User: The target is a DUF448 domain-containing protein from Actinomycetota: MTPLRTCVVCRASKPSGELVRVGYDAGRSWYLGTGNGRGAWWCQTGECRRDVPTGRLVRALRRPISLADGEAIASLLQGEQLDSSGVVRD

The starting binder is a nanobody: QVQLVESGGGLVQAGGSLTLSCVASGRTSSIYRMGWFRQAPGKEREFVAAIGLYSGIKNYADSVKGRFTISRDDAKNTVYLQMNSLKPEETAVYYCAASVSWLAFRSAEEYDYWGQGTQVTVSS

A model of the two together, with the target as the first chain:
């Protein structure tokens, strides 16, 4: 049985397989997928992935969320990856 | 109230290079992303590149990746587009655009402010 998680945008509780997780790692910065520590969850499909609600993220992740952090999270949620120079890879 | 002024357009031979500049003025603290679009005669305006003003994250159209570089100078509120290995089909009016949304990506409808455009002509 898959654990339930709450989408930070629409606040629906869903099995974790229906959501995407964003985590933070001091060595790698922001990332999608499983990992250690606290994460935040978005519905895998639909309009929720176009929103980065910074106030809710501060609470969910227990850390400050800068404008640069918000931009990075938005890029990840659009399905993009970064190379070492900060360029989005398709 | 943001004004964008492009410069650096001109005539260049195929294989050549050109650097476009866009200076932002006015309420620049309200913009989060700046980018470049282009429009060739008889075609729709197409995305070229964009940069996040806080993260520095850069996005490129596939057709220009590896040849064009977007960059910024925060001290001058200026964004640059370095265009290398130019091709004749890249002849177009190039427009600078800025968005009040940091979620703006590749669609022109996501950008709130536009410059007047600068002509780039790539000769054979």
């Amino acid at each position: 049985m898959t654990p339930l998680r709450t989408c930070v945008v629409c606040r629906a509780s869903k099995p974790s397989g229906e959501l995407v997780r964003v985590g933070y790692d001091a060595g790698r910065s922001w990332y999608l997928g499983t990992g250690n520590g606290r994460g935040a969850w978005w519905c895998q499909t639909g309009e929720c992935r176009r929103d980065v609600p910074t106030g809710r993220l501060v609470r969910a992740l227990r850390r400050p969320i800068s404008l640069a952090d918000g931009e990075a999270i938005a890029s990840l949620l659009q399905g993009e990856q970064l190379d070492s120079s900060g360029v989005v890879r398709d | 109230q943001v004004q964008l002024v492009e410069s650096g357009g001109g005539l260049v031979q195929a294989g050549g290079s050109l650097t476009l500049s866009c200076v932002a003025s006015g309420r620049t603290s309200s913009i989060y992303r700046m980018g470049w679009f282009r429009q060739a005669p008889g075609k729709e305006r197409e995305f070229v590149a964009a940069i996040g003003l806080y993260s520095g994250i850069k996005n490129y159209a596939d057709s220009v990746k590896g040849r064009f570089t977007i960059s910024r100078d925060d001290a001058k509120n200026t964004v640059y587009l370095q265009m290398n290995s130019l091709k004749p089909e890249e002849t177009a009016v190039y427009y600078c655009a800025a968005s009040v949304s940091w979620l703006a990506f590749r669609s022109a409808e996501e950008y709130d402010y536009w410059g007047q455009g600068t002509q780039v002509t790539v000769s054979s």

Where is the site?

Advisor: It spans helical target residues R49, R50, T54 and much of L67 to Q78, strand residues S29 and W30, and loop residues including D51, V52, E80, L82 and S85 to D90. Numbering is sequential along each chain, with no antibody scheme. Every structure and every gain, loss or tie here is a computational estimate, not a measurement. The starting binder, our first baseline, has no reliable pose.

User: With W102P in the binder's CDR3, is the mutant predicted to bind more strongly or more weakly?

Advisor: More weakly. Neither version docks convincingly, so contacts cannot say why.

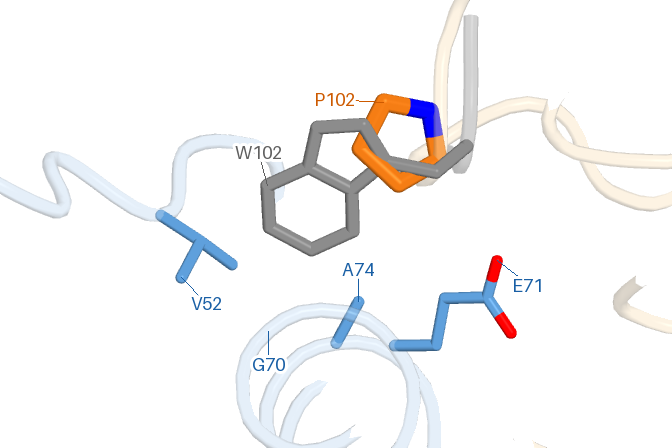
W102P near target V52, G70, E71 and A74, with the old side chain gray, the new one orange and target residues blue. Throughout, dashed lines are the polar contacts of just the one model drawn; the discussion ignores those that don't recur across predictions.

User: Could Y54V in CDR2, with F105S in CDR3, boost binding?

Advisor: No, predicted binding falls. Two aromatic rings go at once, and the pose stays uncertain, so neither swap can be singled out.

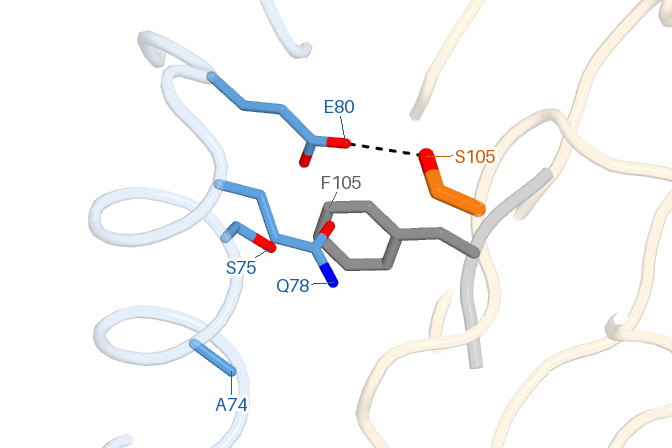
F105S beside target A74, S75, Q78 and E80.

User: Do Y54I and I57L, both in CDR2, reduce affinity?

Advisor: Yes, computed affinity decreases. Both new side chains are aliphatic, but there is no trustworthy interface to explain the loss.

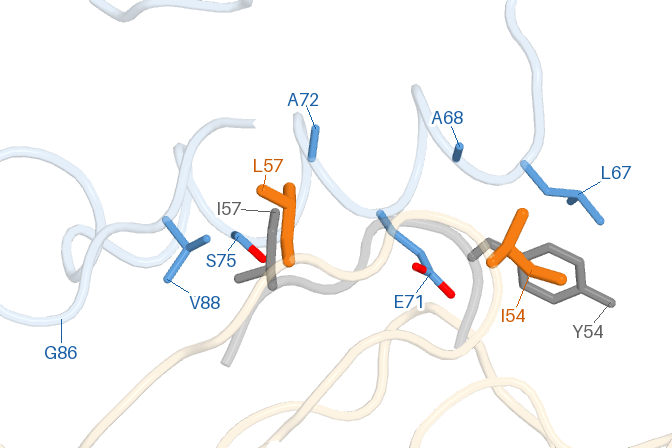
Y54I and I57L near target L67, E71, S75 and V88.

User: Which way does binding move with Y54T alone?

Advisor: Downward, in the prediction. The pose is still unresolved, though a small, branched side chain appears to be a poor substitute for this tyrosine.

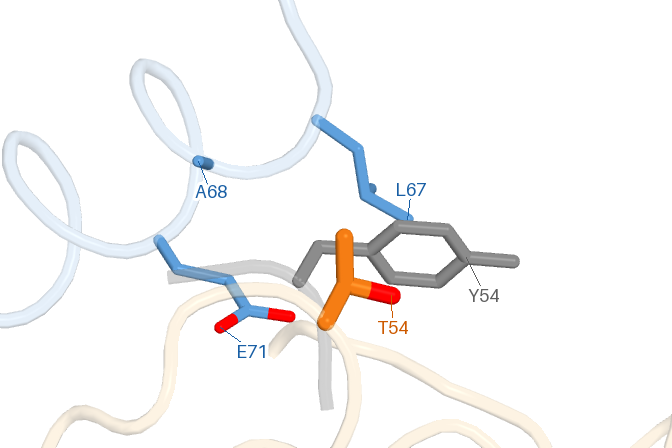
Y54T beside target L67, A68 and E71.

User: Is W102S harmful or helpful to the complex?

Advisor: Harmful, as modelled, again without a dependable pose. Since serine and proline both fall short, the large indole ring probably matters.

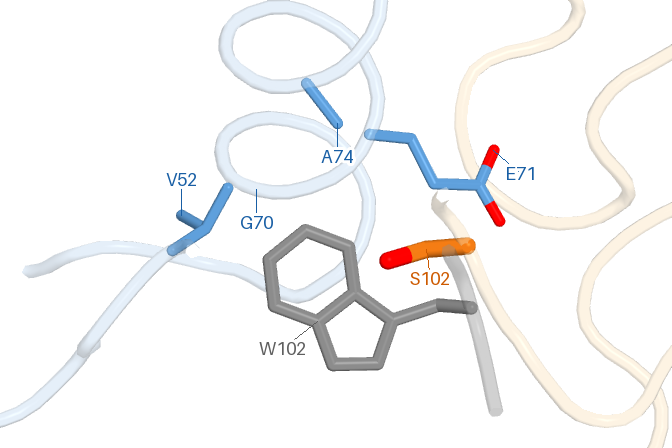
W102S near target V52, G70, E71 and A74.

User: Would S55F with I57K, in CDR2, make a stronger or weaker binder?

Advisor: A weaker one is predicted. The pair adds a ring and a positive charge, but no credible contacts emerge to show which is responsible.

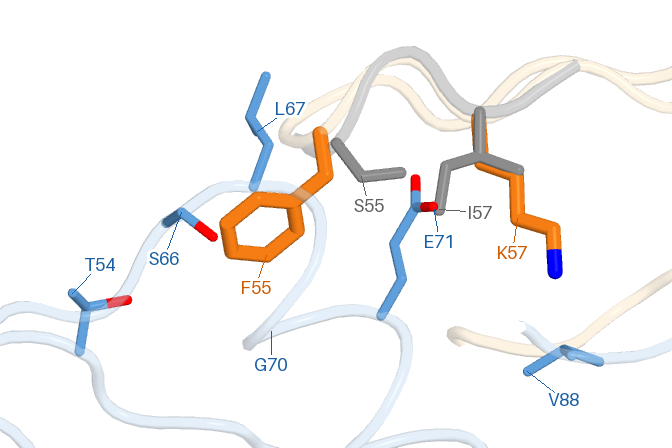
S55F and I57K near target L67, G70 and E71, with the old binder laid onto the new pose.

User: Could G52Y with Y54S, in CDR2, improve binding?

Advisor: No, predicted binding stays about level. A pose does emerge: binder Y52 rests against target E71 and S75 and hydrogen-bonds to Q78, while binder S54 touches target L67 and bonds to E71 through its backbone. The starting design remains the baseline.

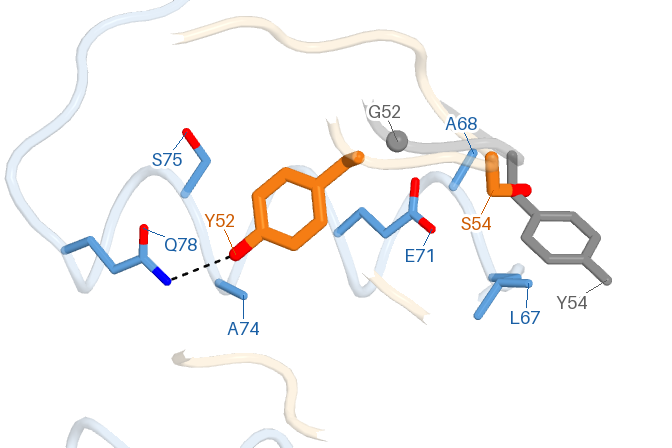
G52Y and Y54S with target L67, E71, S75 and Q78.

User: Does L103F, in CDR3, lower affinity?

Advisor: No, computed affinity rises. Where the leucine version has no settled pose, F103 nestles against target R50, D51, V52, A74 and Q78. The broader ring plausibly covers the nonpolar residues and the stems of the polar ones better. This mutant becomes the baseline.

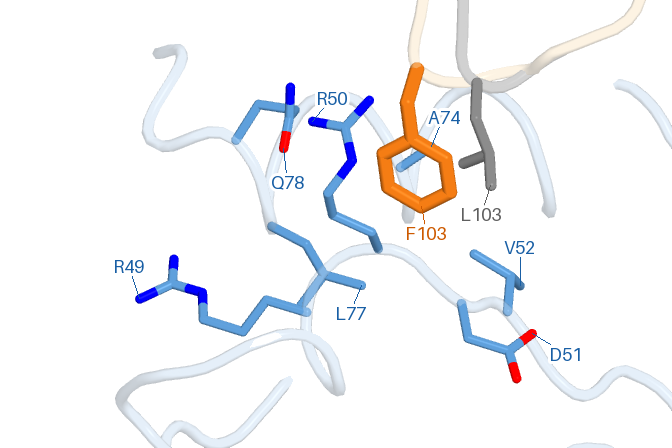
L103F among target R50, D51, V52, A74 and Q78.

User: Where does binding go with Y54H and S55F together?

Advisor: Upward, by prediction. H54 keeps the tyrosine's contacts with target L67, A68 and E71. F55 gives up serine's side-chain hydrogen bond to E71, keeps the backbone bond and the packing, and reaches target A72.

Binder G56 and I57 gain backbone bonds to E71, while binder R33 loses its bond to target S75. CDR2 seems to close around the glutamate, though the credit cannot be divided. Both swaps join the baseline.

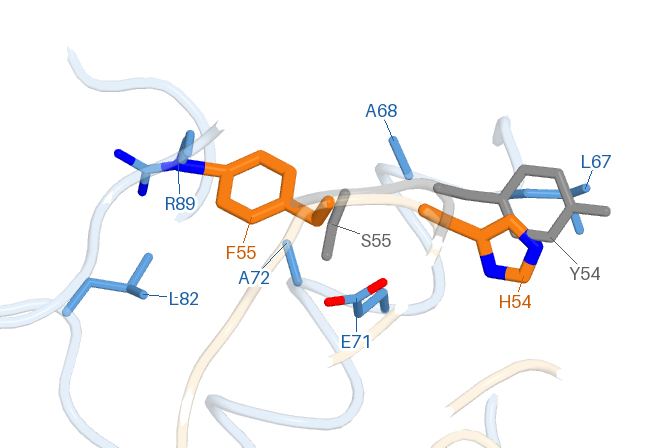
Y54H and S55F against target L67, A68, E71 and A72.

User: Does E110S, in CDR3, help or harm?

Advisor: It does great harm in the prediction. Binder E110 forms a salt bridge with target R50. Neutral serine cannot, and the pose becomes unreliable.

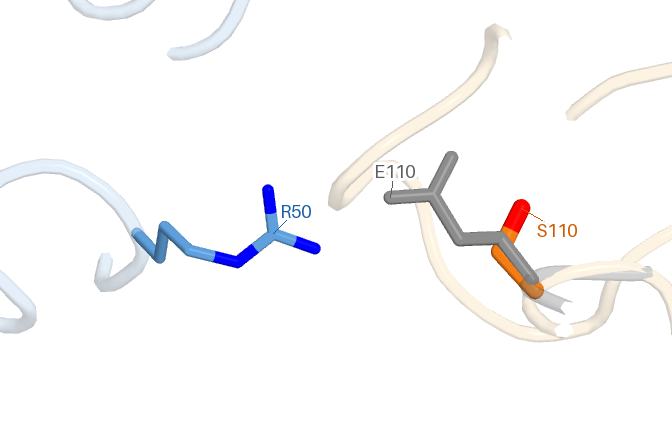
E110S and target R50, with the mutant laid onto the earlier design's pose.

User: And is E110G stronger or weaker than the baseline?

Advisor: Far weaker, as computed. The bridge to target R50 and the defined pose disappear again. Both swaps remove the negative charge, suggesting that this pairing anchors CDR3.

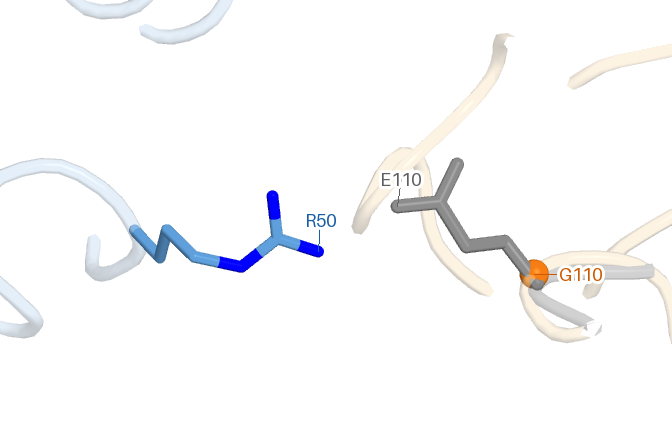
E110G and target R50, with the mutant laid onto the earlier design's pose.

User: Could F105W strengthen binding?

Advisor: No, predicted binding drops sharply. Binder F105 lies against target Q78 and E80, whereas the tryptophan mutant finds no convincing pose. A bigger rigid ring may fit this polar patch poorly.

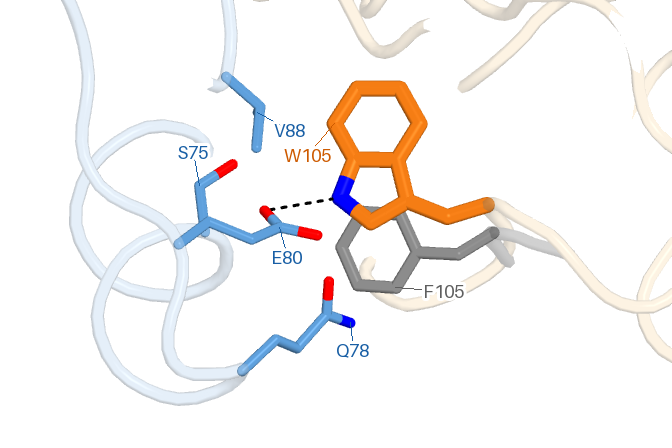
F105W near target S75, Q78 and E80.

User: Do F55R and F105R together reduce affinity?

Advisor: No, modelled affinity increases greatly. R55 keeps phenylalanine's packing on target A68, E71 and A72 and its backbone bond to E71. R105 trades packing on target Q78 and E80 for a salt bridge with E80.

Binder K58 gains hydrogen bonds to the backbone of target S85, G86 and V88, while binder L53 loses a backbone bond to E71 and I57 leaves target S75. Charge pairing and the new loop contacts are plausible causes, but neither swap is isolated. This is the new baseline.

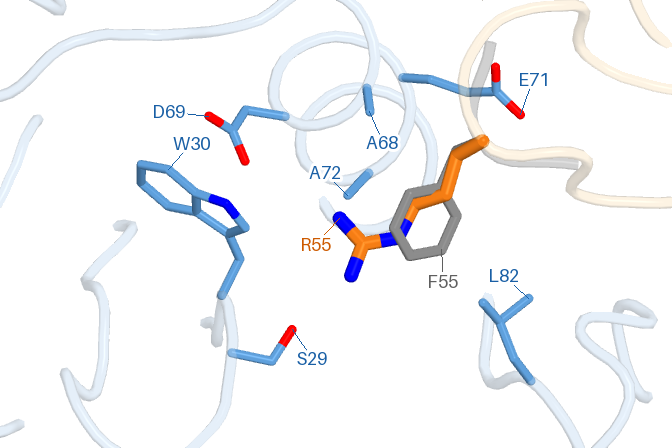
F55R with target W30, A68, D69, E71 and A72.

User: Which direction does binding take with R55S?

Advisor: Downward, computationally. Serine regains its side-chain bond to target E71 but loses packing on A68 and A72. Binder G56 and I57 lose their backbone bonds to E71, and new contacts elsewhere, binder N59 with target E80 and W102 with target T54, do not compensate. A larger residue at 55 seems to help seat the loop.

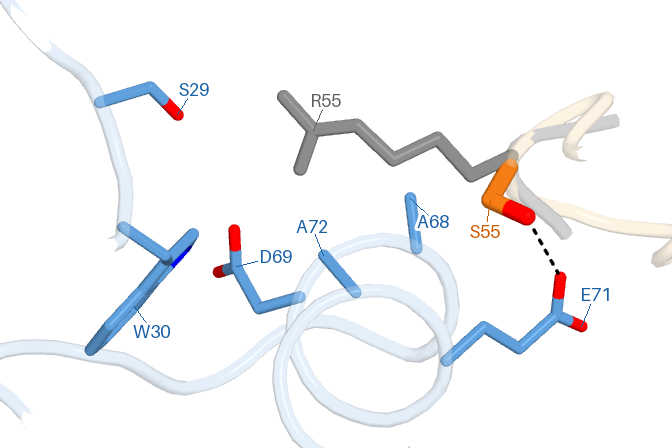
R55S with target A68, D69, E71 and A72.

User: Is Y32R in CDR1, combined with F103V, harmful or helpful?

Advisor: Harmful, the prediction says. Binder residue 32 only grazes target L67 either way. F103 contacts target R49, R50, D51, V52, A74, L77 and Q78, but valine keeps just R50 and Q78. That shrunken footprint is the likelier cause, although Y32R is not tested alone.

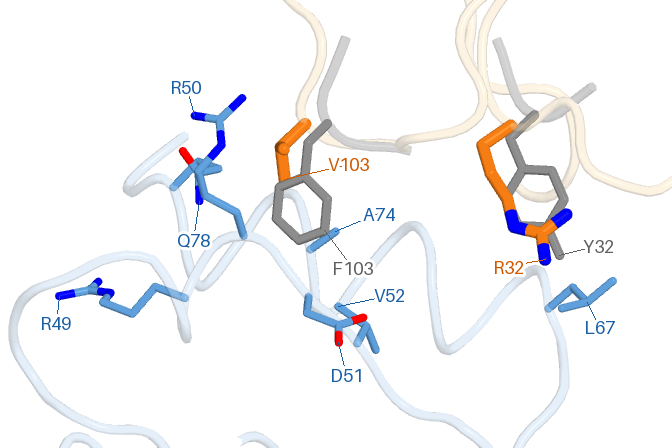
Y32R and F103V with target R50, V52, L67, A74 and Q78.

User: Would R55K with I57L give a stronger or weaker binder?

Advisor: Weaker, as predicted. K55 keeps arginine's contacts, and L57 keeps isoleucine's with target E71 and L82 while adding G86. Binder K58 loses its bond to target S85, but L53 regains its bond to E71. These small shifts do not clearly explain the decline.

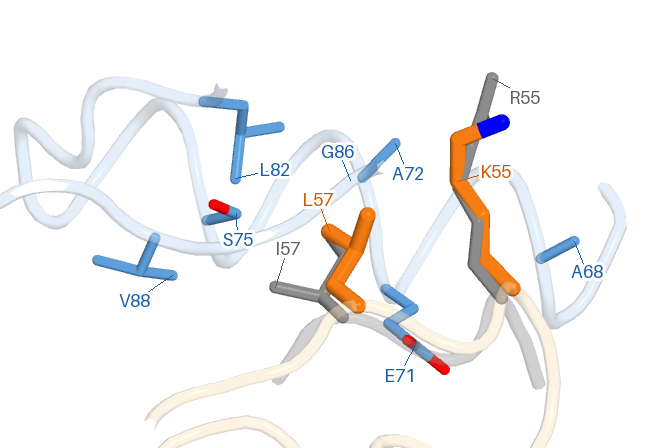
R55K and I57L near target A68, E71, A72, L82 and G86.

User: Could H54W with F103S boost binding?

Advisor: No, computed binding falls steeply. In the baseline, H54 contacts target L67 and E71, and F103 covers its broad patch. The mutant has no reliable pose. Losing the ring at 103 would fit the valine result, but the bulky tryptophan may contribute too.

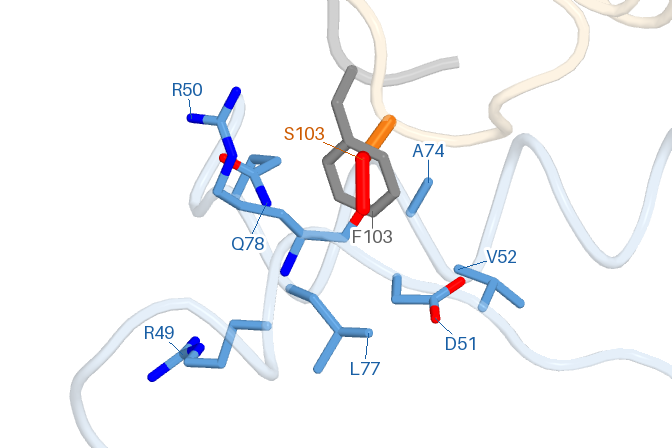
F103S among target R50, D51, V52, A74, L77 and Q78.

User: Which design is best overall?

Advisor: The one carrying Y54H, S55R, L103F and F105R. It has a confidently modelled interface and is predicted to bind far better than the start.

Its sequence is: QVQLVESGGGLVQAGGSLTLSCVASGRTSSIYRMGWFRQAPGKEREFVAAIGLHRGIKNYADSVKGRFTISRDDAKNTVYLQMNSLKPEETAVYYCAASVSWFARRSAEEYDYWGQGTQVTVSS

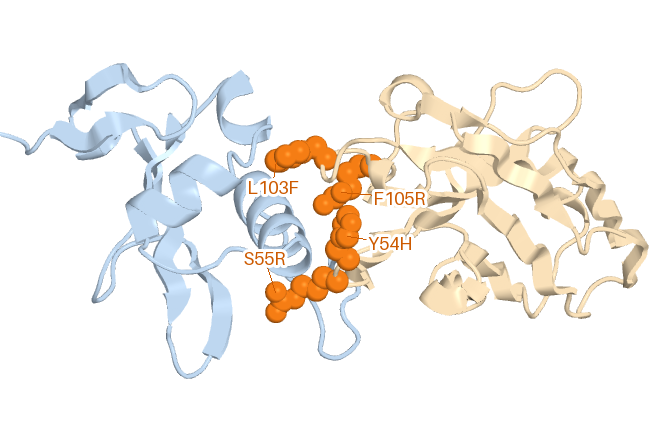
The whole final complex, with the target pale blue, the binder pale orange and side chains that differ from the start as orange spheres.

User: What does this target want from a binder?

Advisor: The predictions favor an aromatic core in CDR3: W102 against target V52, L67, G70, E71 and A74, and F103 reaching from target R50 to Q78. Complementary charges flank it, with binder E110 pairing with target R50 and binder R105 with target E80.

In CDR2, they favor backbone hydrogen bonds from residues 54 to 57 to target E71, with histidine at 54, isoleucine at 57 and a long side chain, arginine, over target A68 and A72 at 55. Binder K58, N59 and framework residues Y60 and K65 engage the target's S85 to V88 loop. The choices at 54, 57 and 105 are less certain, since their support comes from paired swaps.

The predictions argue against shrinking 55, 102 or 103, removing the charge at 110, and placing tryptophan at 105 or a small branched residue at 54.